# Mutating a minibinder against a LOG family protein

The target is a LOG family protein from Staphylococcaceae.

Target sequence: MELGQACIALPGGPGTLEEITEVISWTGVGKNDSPCIFYNINSYYHPMENMYDDMVKNGFLTITDREKTLFSNSLDSIEEFISNYEKPVVRSYK

Starting binder: LRLRNGVITIDDVTPESKALALRATRVITAELDELVARGEITPDAVDRATLDEDTGRVRWPPN

Backbone model:
Amino acid sequence: MELGQACIALPGGPGTLEEITEVISWTGVGKNDSPCIFYNINSYYHPMENMYDDMVKNGFLTITDREKTLFSNSLDSIEEFISNYEKPVVRSYK
Amino acid sequence: LRLRNGVITIDDVTPESKALALRATRVITAELDELVARGEITPDAVDRATLDEDTGRVRWPPN
Repeated sequence: MELGQACIALPGGPGTLEEITEVISWTGVGKNDSPCIFYNINSYYHPMENMYDDMVKNGFLTITDREKTLFSNSLDSIEEFISNYEKPVVRSYK
Repeated sequence: LRLRNGVITIDDVTPESKALALRATRVITAELDELVARGEITPDAVDRATLDEDTGRVRWPPN
């Protein structure tokens, strides 16, 4: 079953980060299960990847929500991510 | 499918819209790199670029 939205951030400036982070925030409040991708060419988004991993380490982001955002420079991996994301959510949480 | 502020957004994920978004990702980043290397645009043009829904091609803002 297909989900509603998906977003791919190209390498860009502050406006790009604002746009994709807003979508990620909506996903995090459980409003939509939307995959979000940073297209990480030349490791441009590696600092953002580190920050999201640090959010998990510090308890600001759950592992489950972190897994909804992919950092990748591979279109094949991005395609698989979006395809696998369409799997049903199968467990009750709490 | 939209391009806004350097973000490609699919409003309704289908096999067709997914394939289009992946192709747009590849094409737009390749065009950006090429045009920047030739000095025709600056990299921040990606934040203002839009997709032409009729052709699926990127419209880069003029200087």

Every structure here, and every gain, loss or lack of change in binding, is computed rather than measured.

## V to Y at position 7, K to Y at position 18

Problem: In the starting binder, our first reference, strand residue V7 rests against target A9, T16, E19 and I20. Helix residue K18 touches target E79 and I82 and hydrogen-bonds to S83. Are two tyrosines likely to strengthen binding?

Solution: No, they probably weaken it greatly. The mutant cannot be placed reliably. A ring may be too bulky for valine's site, but either mutation could be responsible.

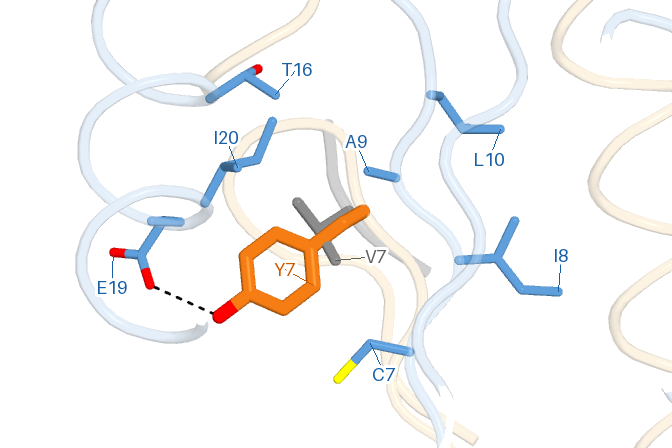
V to Y at position 7 near target A9, T16, E19 and I20, with the old side chain gray, the new orange and the target blue. Only one of the repeated predictions is pictured each time, with dashes for its possible hydrogen bonds; only those that persist from model to model count as bonds in the text.

## V to T at position 7, I to Q at position 8

Problem: Binder V7 contacts target A9 and I20, among others, while binder I8 pairs backbones with target I8 and leans on L10. How do these mutations affect the thermodynamic favorability of binding?

Solution: It is predicted to fall sharply, and no dependable pose emerges. Polar side chains plausibly undermine this strand's hydrophobic packing.

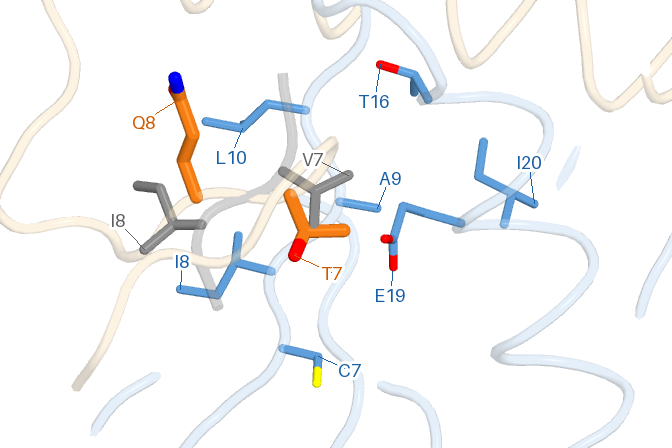
V to T at position 7 and I to Q at position 8, beside target I8, A9, L10 and I20.

## T to I at position 29, G to L at position 56

Problem: T29, in the binder's first helix, touches target Y39; strand residue G56 makes no lasting contact. How do these mutations change affinity?

Solution: They probably raise it, and this mutant becomes the reference. I29 reaches both target Y39 and L75, suggesting that a nonpolar side chain suits this patch. Binder R26 also gains a salt bridge to target D76. L56 stays off the interface but may contribute indirectly.

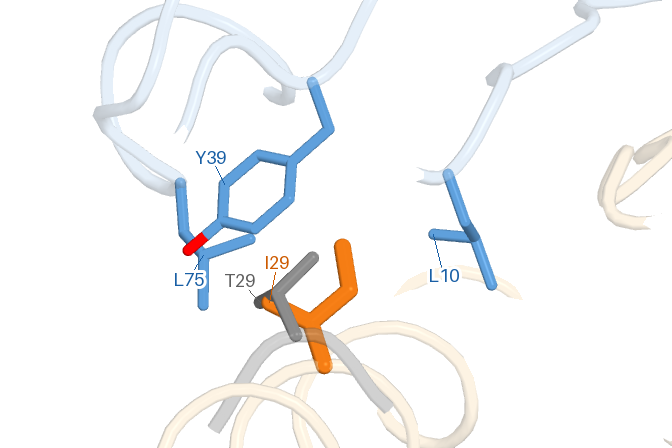
T to I at position 29 near target Y39 and L75, with the old binder overlaid on the new pose.

## R to N at position 26, D to N at position 47

Problem: Binder R26 touches target L75 and forms salt bridges with D76 and E79. D47, in the binder's second helix, hydrogen-bonds to the backbone of target G13, G15 and T16. True or false: two asparagines would favor binding.

Solution: False; predicted binding is about the same. N26 only grazes target L75, while N47 keeps hydrogen bonds to G13 and T16. Neither charge appears essential.

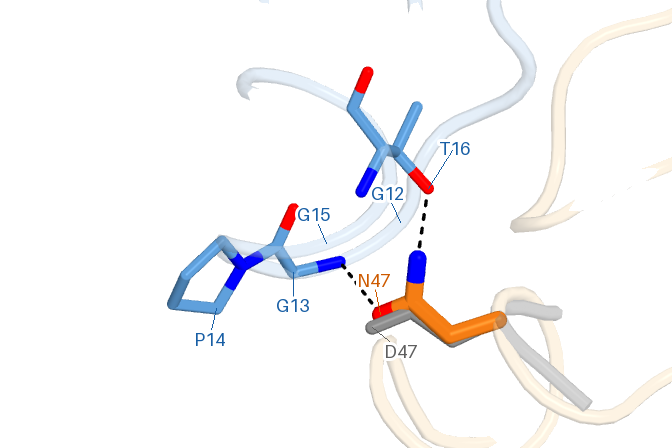
D to N at position 47, beside target G12 through T16.

## I to T at position 8, D to E at position 11

Problem: Along the binder's strand, I8 lies against target L10 and D11 against target Q5. Are these mutations likely to strengthen binding?

Solution: No, they probably weaken it greatly. T8 keeps the backbone pairing but loses target L10, and E11 scarcely reaches Q5. Pairing may be insufficient without hydrophobic cover.

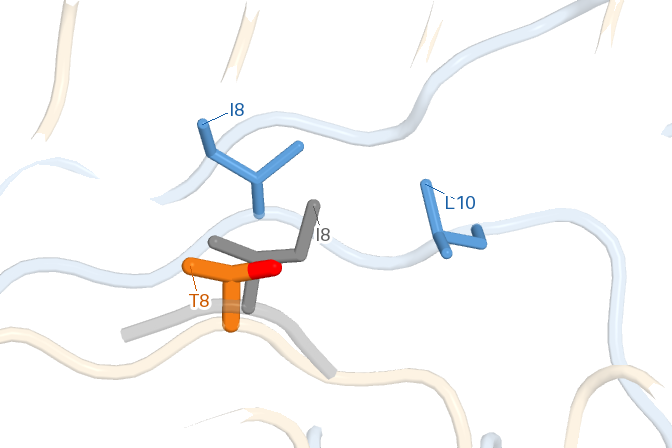
I to T at position 8, with target I8 and L10.

## R to E at position 4, K to L at position 18

Problem: Binder strand residue R4 touches target E19, and K18 now forms a salt bridge with target E86. How is the favorability of binding affected?

Solution: It is computed to be essentially unaffected. E4 brings a like charge near target E19, while L18 settles against E79 and I82. Extra packing may offset poorer electrostatics, or both may matter little.

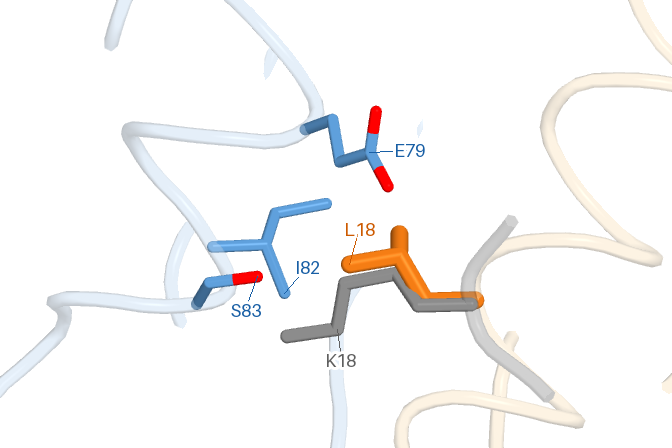
K to L at position 18 near target E79, I82 and S83, with the old binder overlaid on the new pose.

## R to H at position 2, R to Y at position 26

Problem: Binder strand residue R2 brushes target Q5, and R26 pairs with target D76 and E79. How does replacing both arginines change affinity?

Solution: It probably leaves it unchanged. H2 makes no steady contact, and Y26 lies against target L75 and E79. The salt bridges again look dispensable.

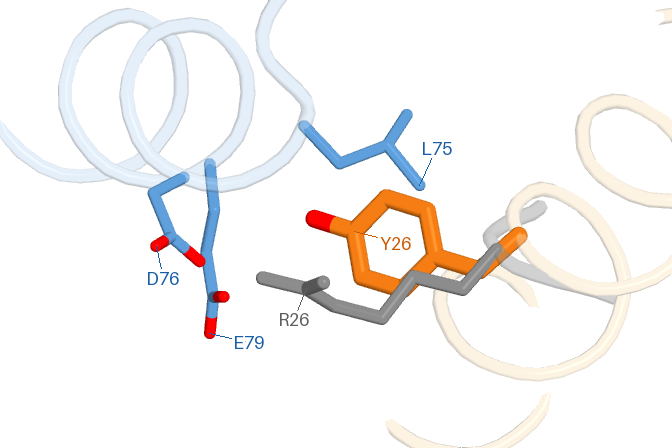
R to Y at position 26, with target L75, D76 and E79.

## R to Y at position 26, P to N at position 43

Problem: Binder R26 holds those same salt bridges. P43, in the second helix, touches target G12 and Y44 and shares a backbone hydrogen bond with G13. True or false: these mutations would favor binding.

Solution: False; modelled binding hardly moves. N43 preserves proline's contacts and adds a hydrogen bond to target P11's backbone, while Y26 hydrogen-bonds to E79. The new bonds may merely replace bonds to water.

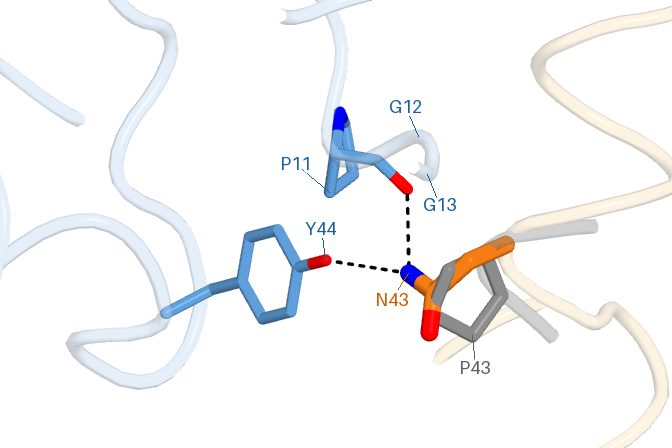
P to N at position 43, with target P11, G12, G13 and Y44.

## D to L at position 12, D to V at position 33

Problem: Binder loop residue D12 has no stable contact, and first-helix D33 hydrogen-bonds to target Y39. Are these mutations likely to strengthen binding?

Solution: Yes, likely, and the mutant becomes the reference. L12 nestles among target G4, Q5, A6 and I82, with a backbone hydrogen bond to G4. V33 only skims target Y39 and I41. Leucine's new packing is the likelier cause, although neither mutation is tested alone.

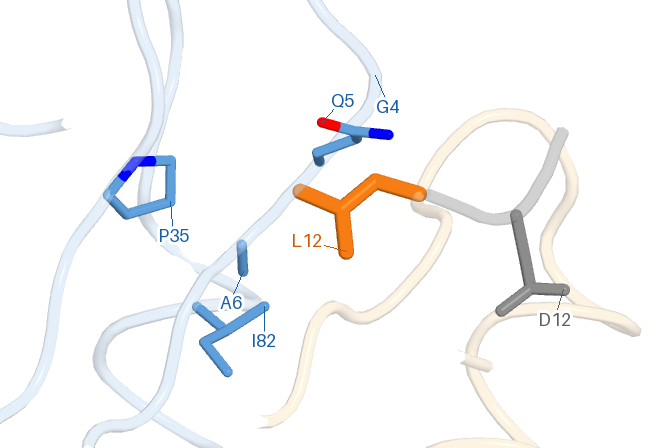
D to L at position 12, with target G4, Q5, A6 and I82.

## V to S at position 46, D to E at position 47

Problem: In the binder's second helix, V46 covers target L10, P11 and G12, and D47 bonds to G13, G15 and T16. How is the favorability of binding affected?

Solution: It is predicted to go down. E47 retains those bonds, whereas S46 trades packing for a hydrogen bond to target P11's backbone, probably a poor exchange. Binder N5 and P43 also lose backbone bonds to the target.

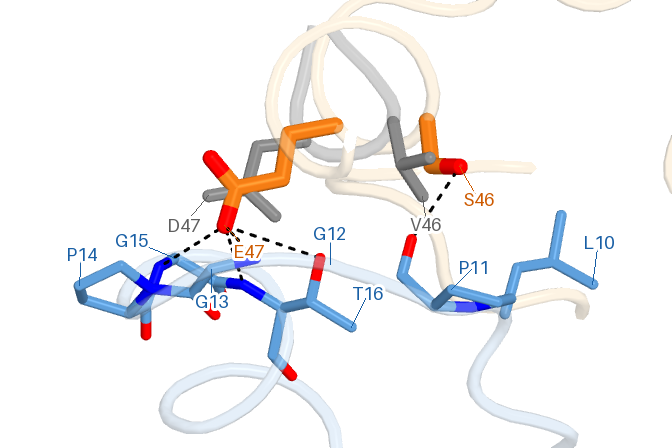
V to S at position 46 and D to E at position 47, along target L10 through T16.

## R to E at position 4, V to S at position 46

Problem: Binder R4 meets target E19, and V46 meets target L10 through G12. How do these mutations change affinity?

Solution: They probably lower it greatly. E4 approaches the like-charged target E19, and S46 again swaps packing for a bond to P11. Both serine mutants fare poorly, suggesting that position 46 needs a nonpolar surface; repulsion may add to the cost.

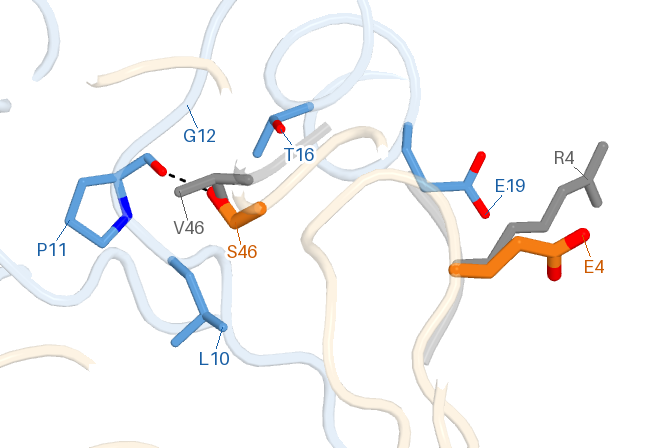
R to E at position 4 and V to S at position 46, with target L10, P11, G12 and E19.

## I to V at position 29, P to I at position 43

Problem: Binder I29 touches target Y39 and L75; P43 contacts target G12, G13 and Y44. True or false: relative to the reference, these mutations would favor binding.

Solution: False; they are expected to disfavor it strongly. V29 keeps both partners. I43 touches target P11, G12 and Y44 but loses the backbone bond to G13. Since asparagine is tolerated here, isoleucine's branched bulk is a likelier problem than proline's absence, though the smaller V29 may contribute.

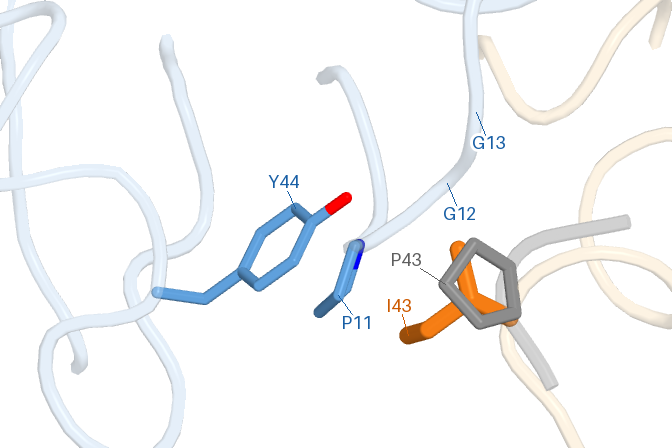
P to I at position 43, with target P11, G12, G13 and Y44.

## R to E at position 4, D to L at position 47

Problem: Binder R4 touches target E19, and D47 hydrogen-bonds to target G13, G15 and T16. Are these mutations likely to strengthen binding?

Solution: No, they probably weaken it severely. L47 has no lasting contact, and E4 again faces target E19. Unlike aspartate, asparagine or glutamate, leucine has no side-chain oxygen to accept hydrogen bonds, which likely explains much of the loss.

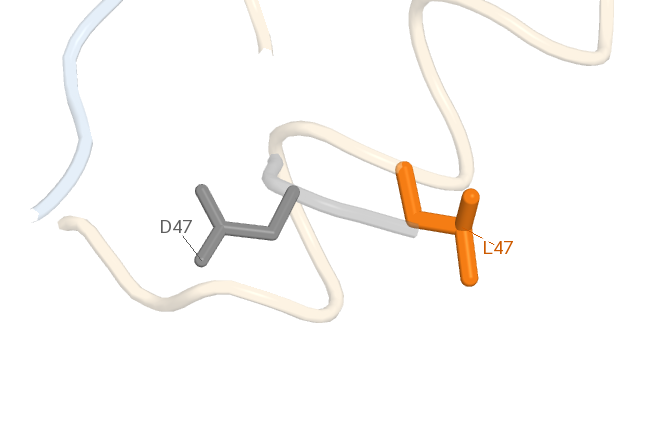
D to L at position 47, with the old binder overlaid on the new pose and no target residue close enough to draw.

## L to Y at position 12, L to F at position 22

Problem: Binder L12 sits among target G4, Q5, A6 and I82, and first-helix L22 touches target E79. How do two aromatic rings affect the favorability of binding?

Solution: It is computed to go down. Y12 gains a hydrogen bond to target E86 but loses A6 and I82, while F22 touches E79 and I82. Tyrosine seems to fit leucine's niche poorly.

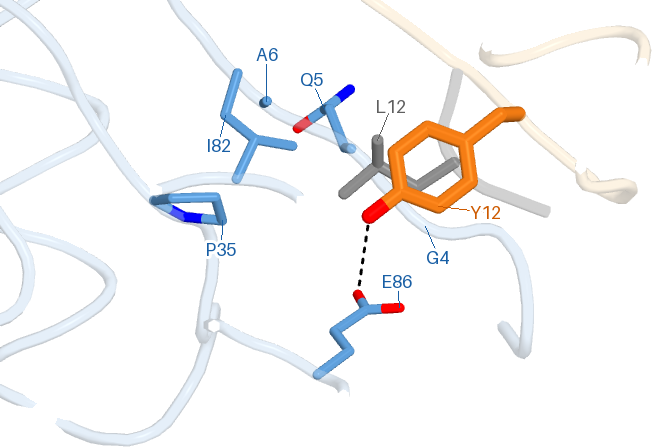
L to Y at position 12, with target G4, Q5, A6, I82 and E86.

## I to V at position 8, D to P at position 47

Problem: Binder I8 leans on target L10, and D47 bonds to target G13, G15 and T16. How do these mutations change affinity?

Solution: They probably lower it sharply. The shorter V8 misses target L10, and P47 touches only G12, without hydrogen bonds. Either loss could explain the result.

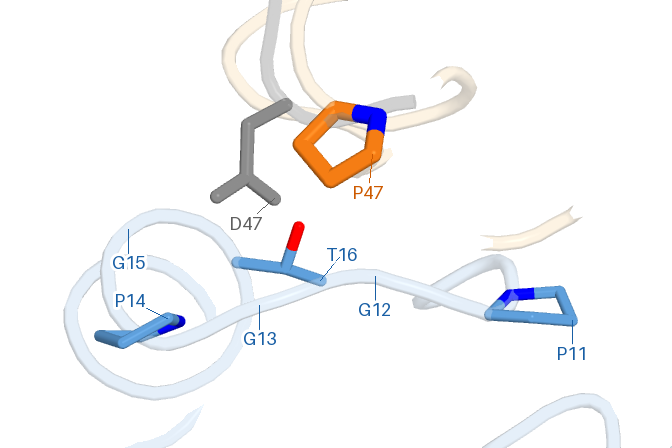
D to P at position 47, beside target P11 through T16.

## L to F at position 32, D to E at position 47

Problem: L32, in the binder's first helix, contacts target L10 and P11, while D47 holds target G13, G15 and T16. True or false: these mutations would favor binding.

Solution: False; predicted binding is about level. F32 touches target P11 and Y39, and E47 keeps aspartate's hydrogen bonds. Binder N5 and P43 lose the same backbone bonds as when E47 accompanies S46, which points to serine as that mutant's liability.

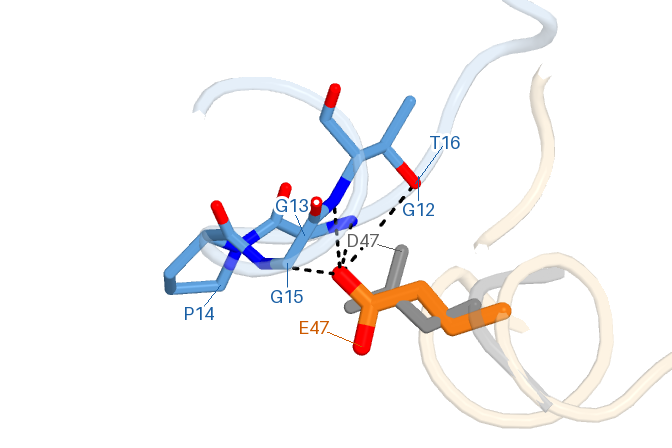
D to E at position 47, beside target G12 through T16.

## L to N at position 22, I to W at position 29

Problem: Binder L22 rests on target E79, and I29 on target Y39 and L75. Are these mutations likely to strengthen binding?

Solution: No, they probably weaken it greatly. Those contacts survive and W29 adds target I41, but binder P43 loses its hold on target G13 and Y44. Tryptophan may wedge the partners apart, or asparagine may destabilize the helix.

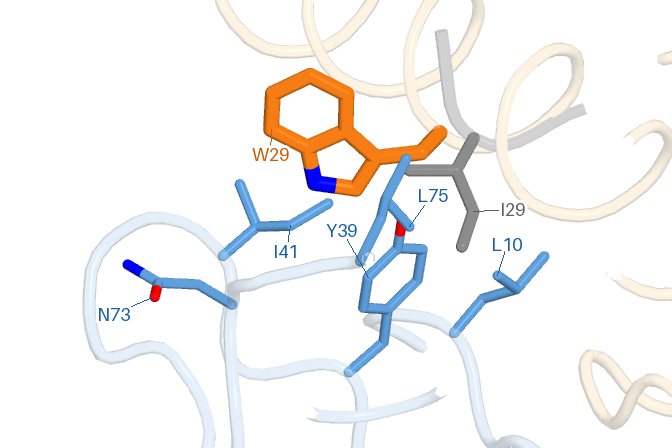
I to W at position 29, with target Y39, I41 and L75.

## I to M at position 10, L to Y at position 12

Problem: Binder strand residue I10 pairs backbones with target A6, and L12 touches target G4, Q5, A6 and I82. How is the favorability of binding affected?

Solution: It is predicted to go down. M10 keeps the pairing and reaches target I8, but Y12 again loses A6 and I82. The repetition supports a preference for leucine over tyrosine.

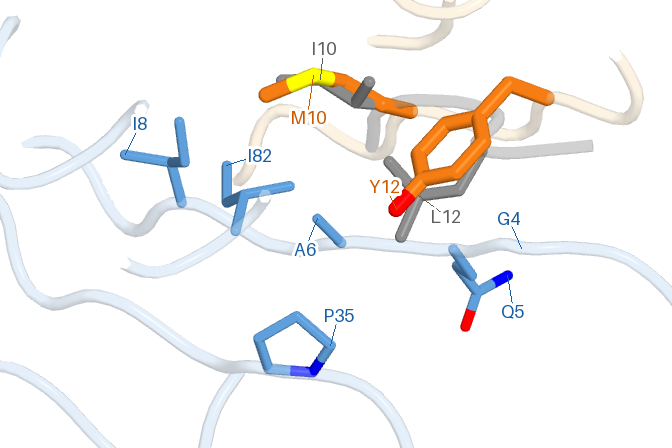
I to M at position 10 and L to Y at position 12, with target G4, Q5, A6, I8 and I82.

## I to E at position 8, R to M at position 26

Problem: Binder I8 contacts target I8 and L10, and R26 contacts target L75, D76 and E79. How do these mutations change affinity?

Solution: They probably lower it drastically, and the pose is too uncertain to interpret. Other replacements for R26 are tolerated, so a charge beside the hydrophobic target L10 is the likelier cause.

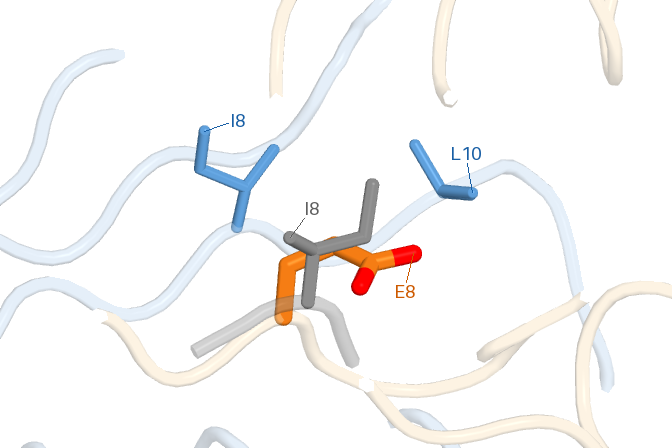
I to E at position 8, with target I8 and L10.

## What this target wants from a binder

The best predicted design carries D to L at position 12, T to I at position 29, D to V at position 33 and G to L at position 56.

Final binder: LRLRNGVITIDLVTPESKALALRATRVIIAELVELVARGEITPDAVDRATLDEDTLRVRWPPN

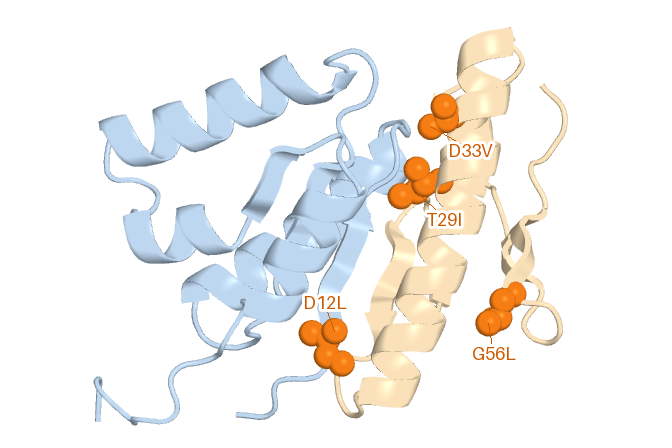
The final complex, with the target pale blue, the binder pale orange and side chains that differ from the start as orange spheres.

The predictions favor a binder whose positions 6 to 12 pair backbones with target G4 to L10, backed by nonpolar side chains. These are V7 against target A9 and I20, I8 against target L10, L12 against target A6 and I82, I29 against target Y39 and L75, and V46 over target L10 to G12.

At the target's glycine-rich loop, they favor a hydrogen-bond acceptor at binder position 47 (D, E or N) and P or N at position 43. Binder position 26 is permissive, and its salt bridges appear optional.

Because the mutations come in pairs, individual preferences are inferred. With that caution, the predictions argue against polar residues at binder positions 7, 8 and 46, a shorter side chain at 8, large aromatics at 7, 12 and 29, isoleucine at 43, and leucine or proline at 47.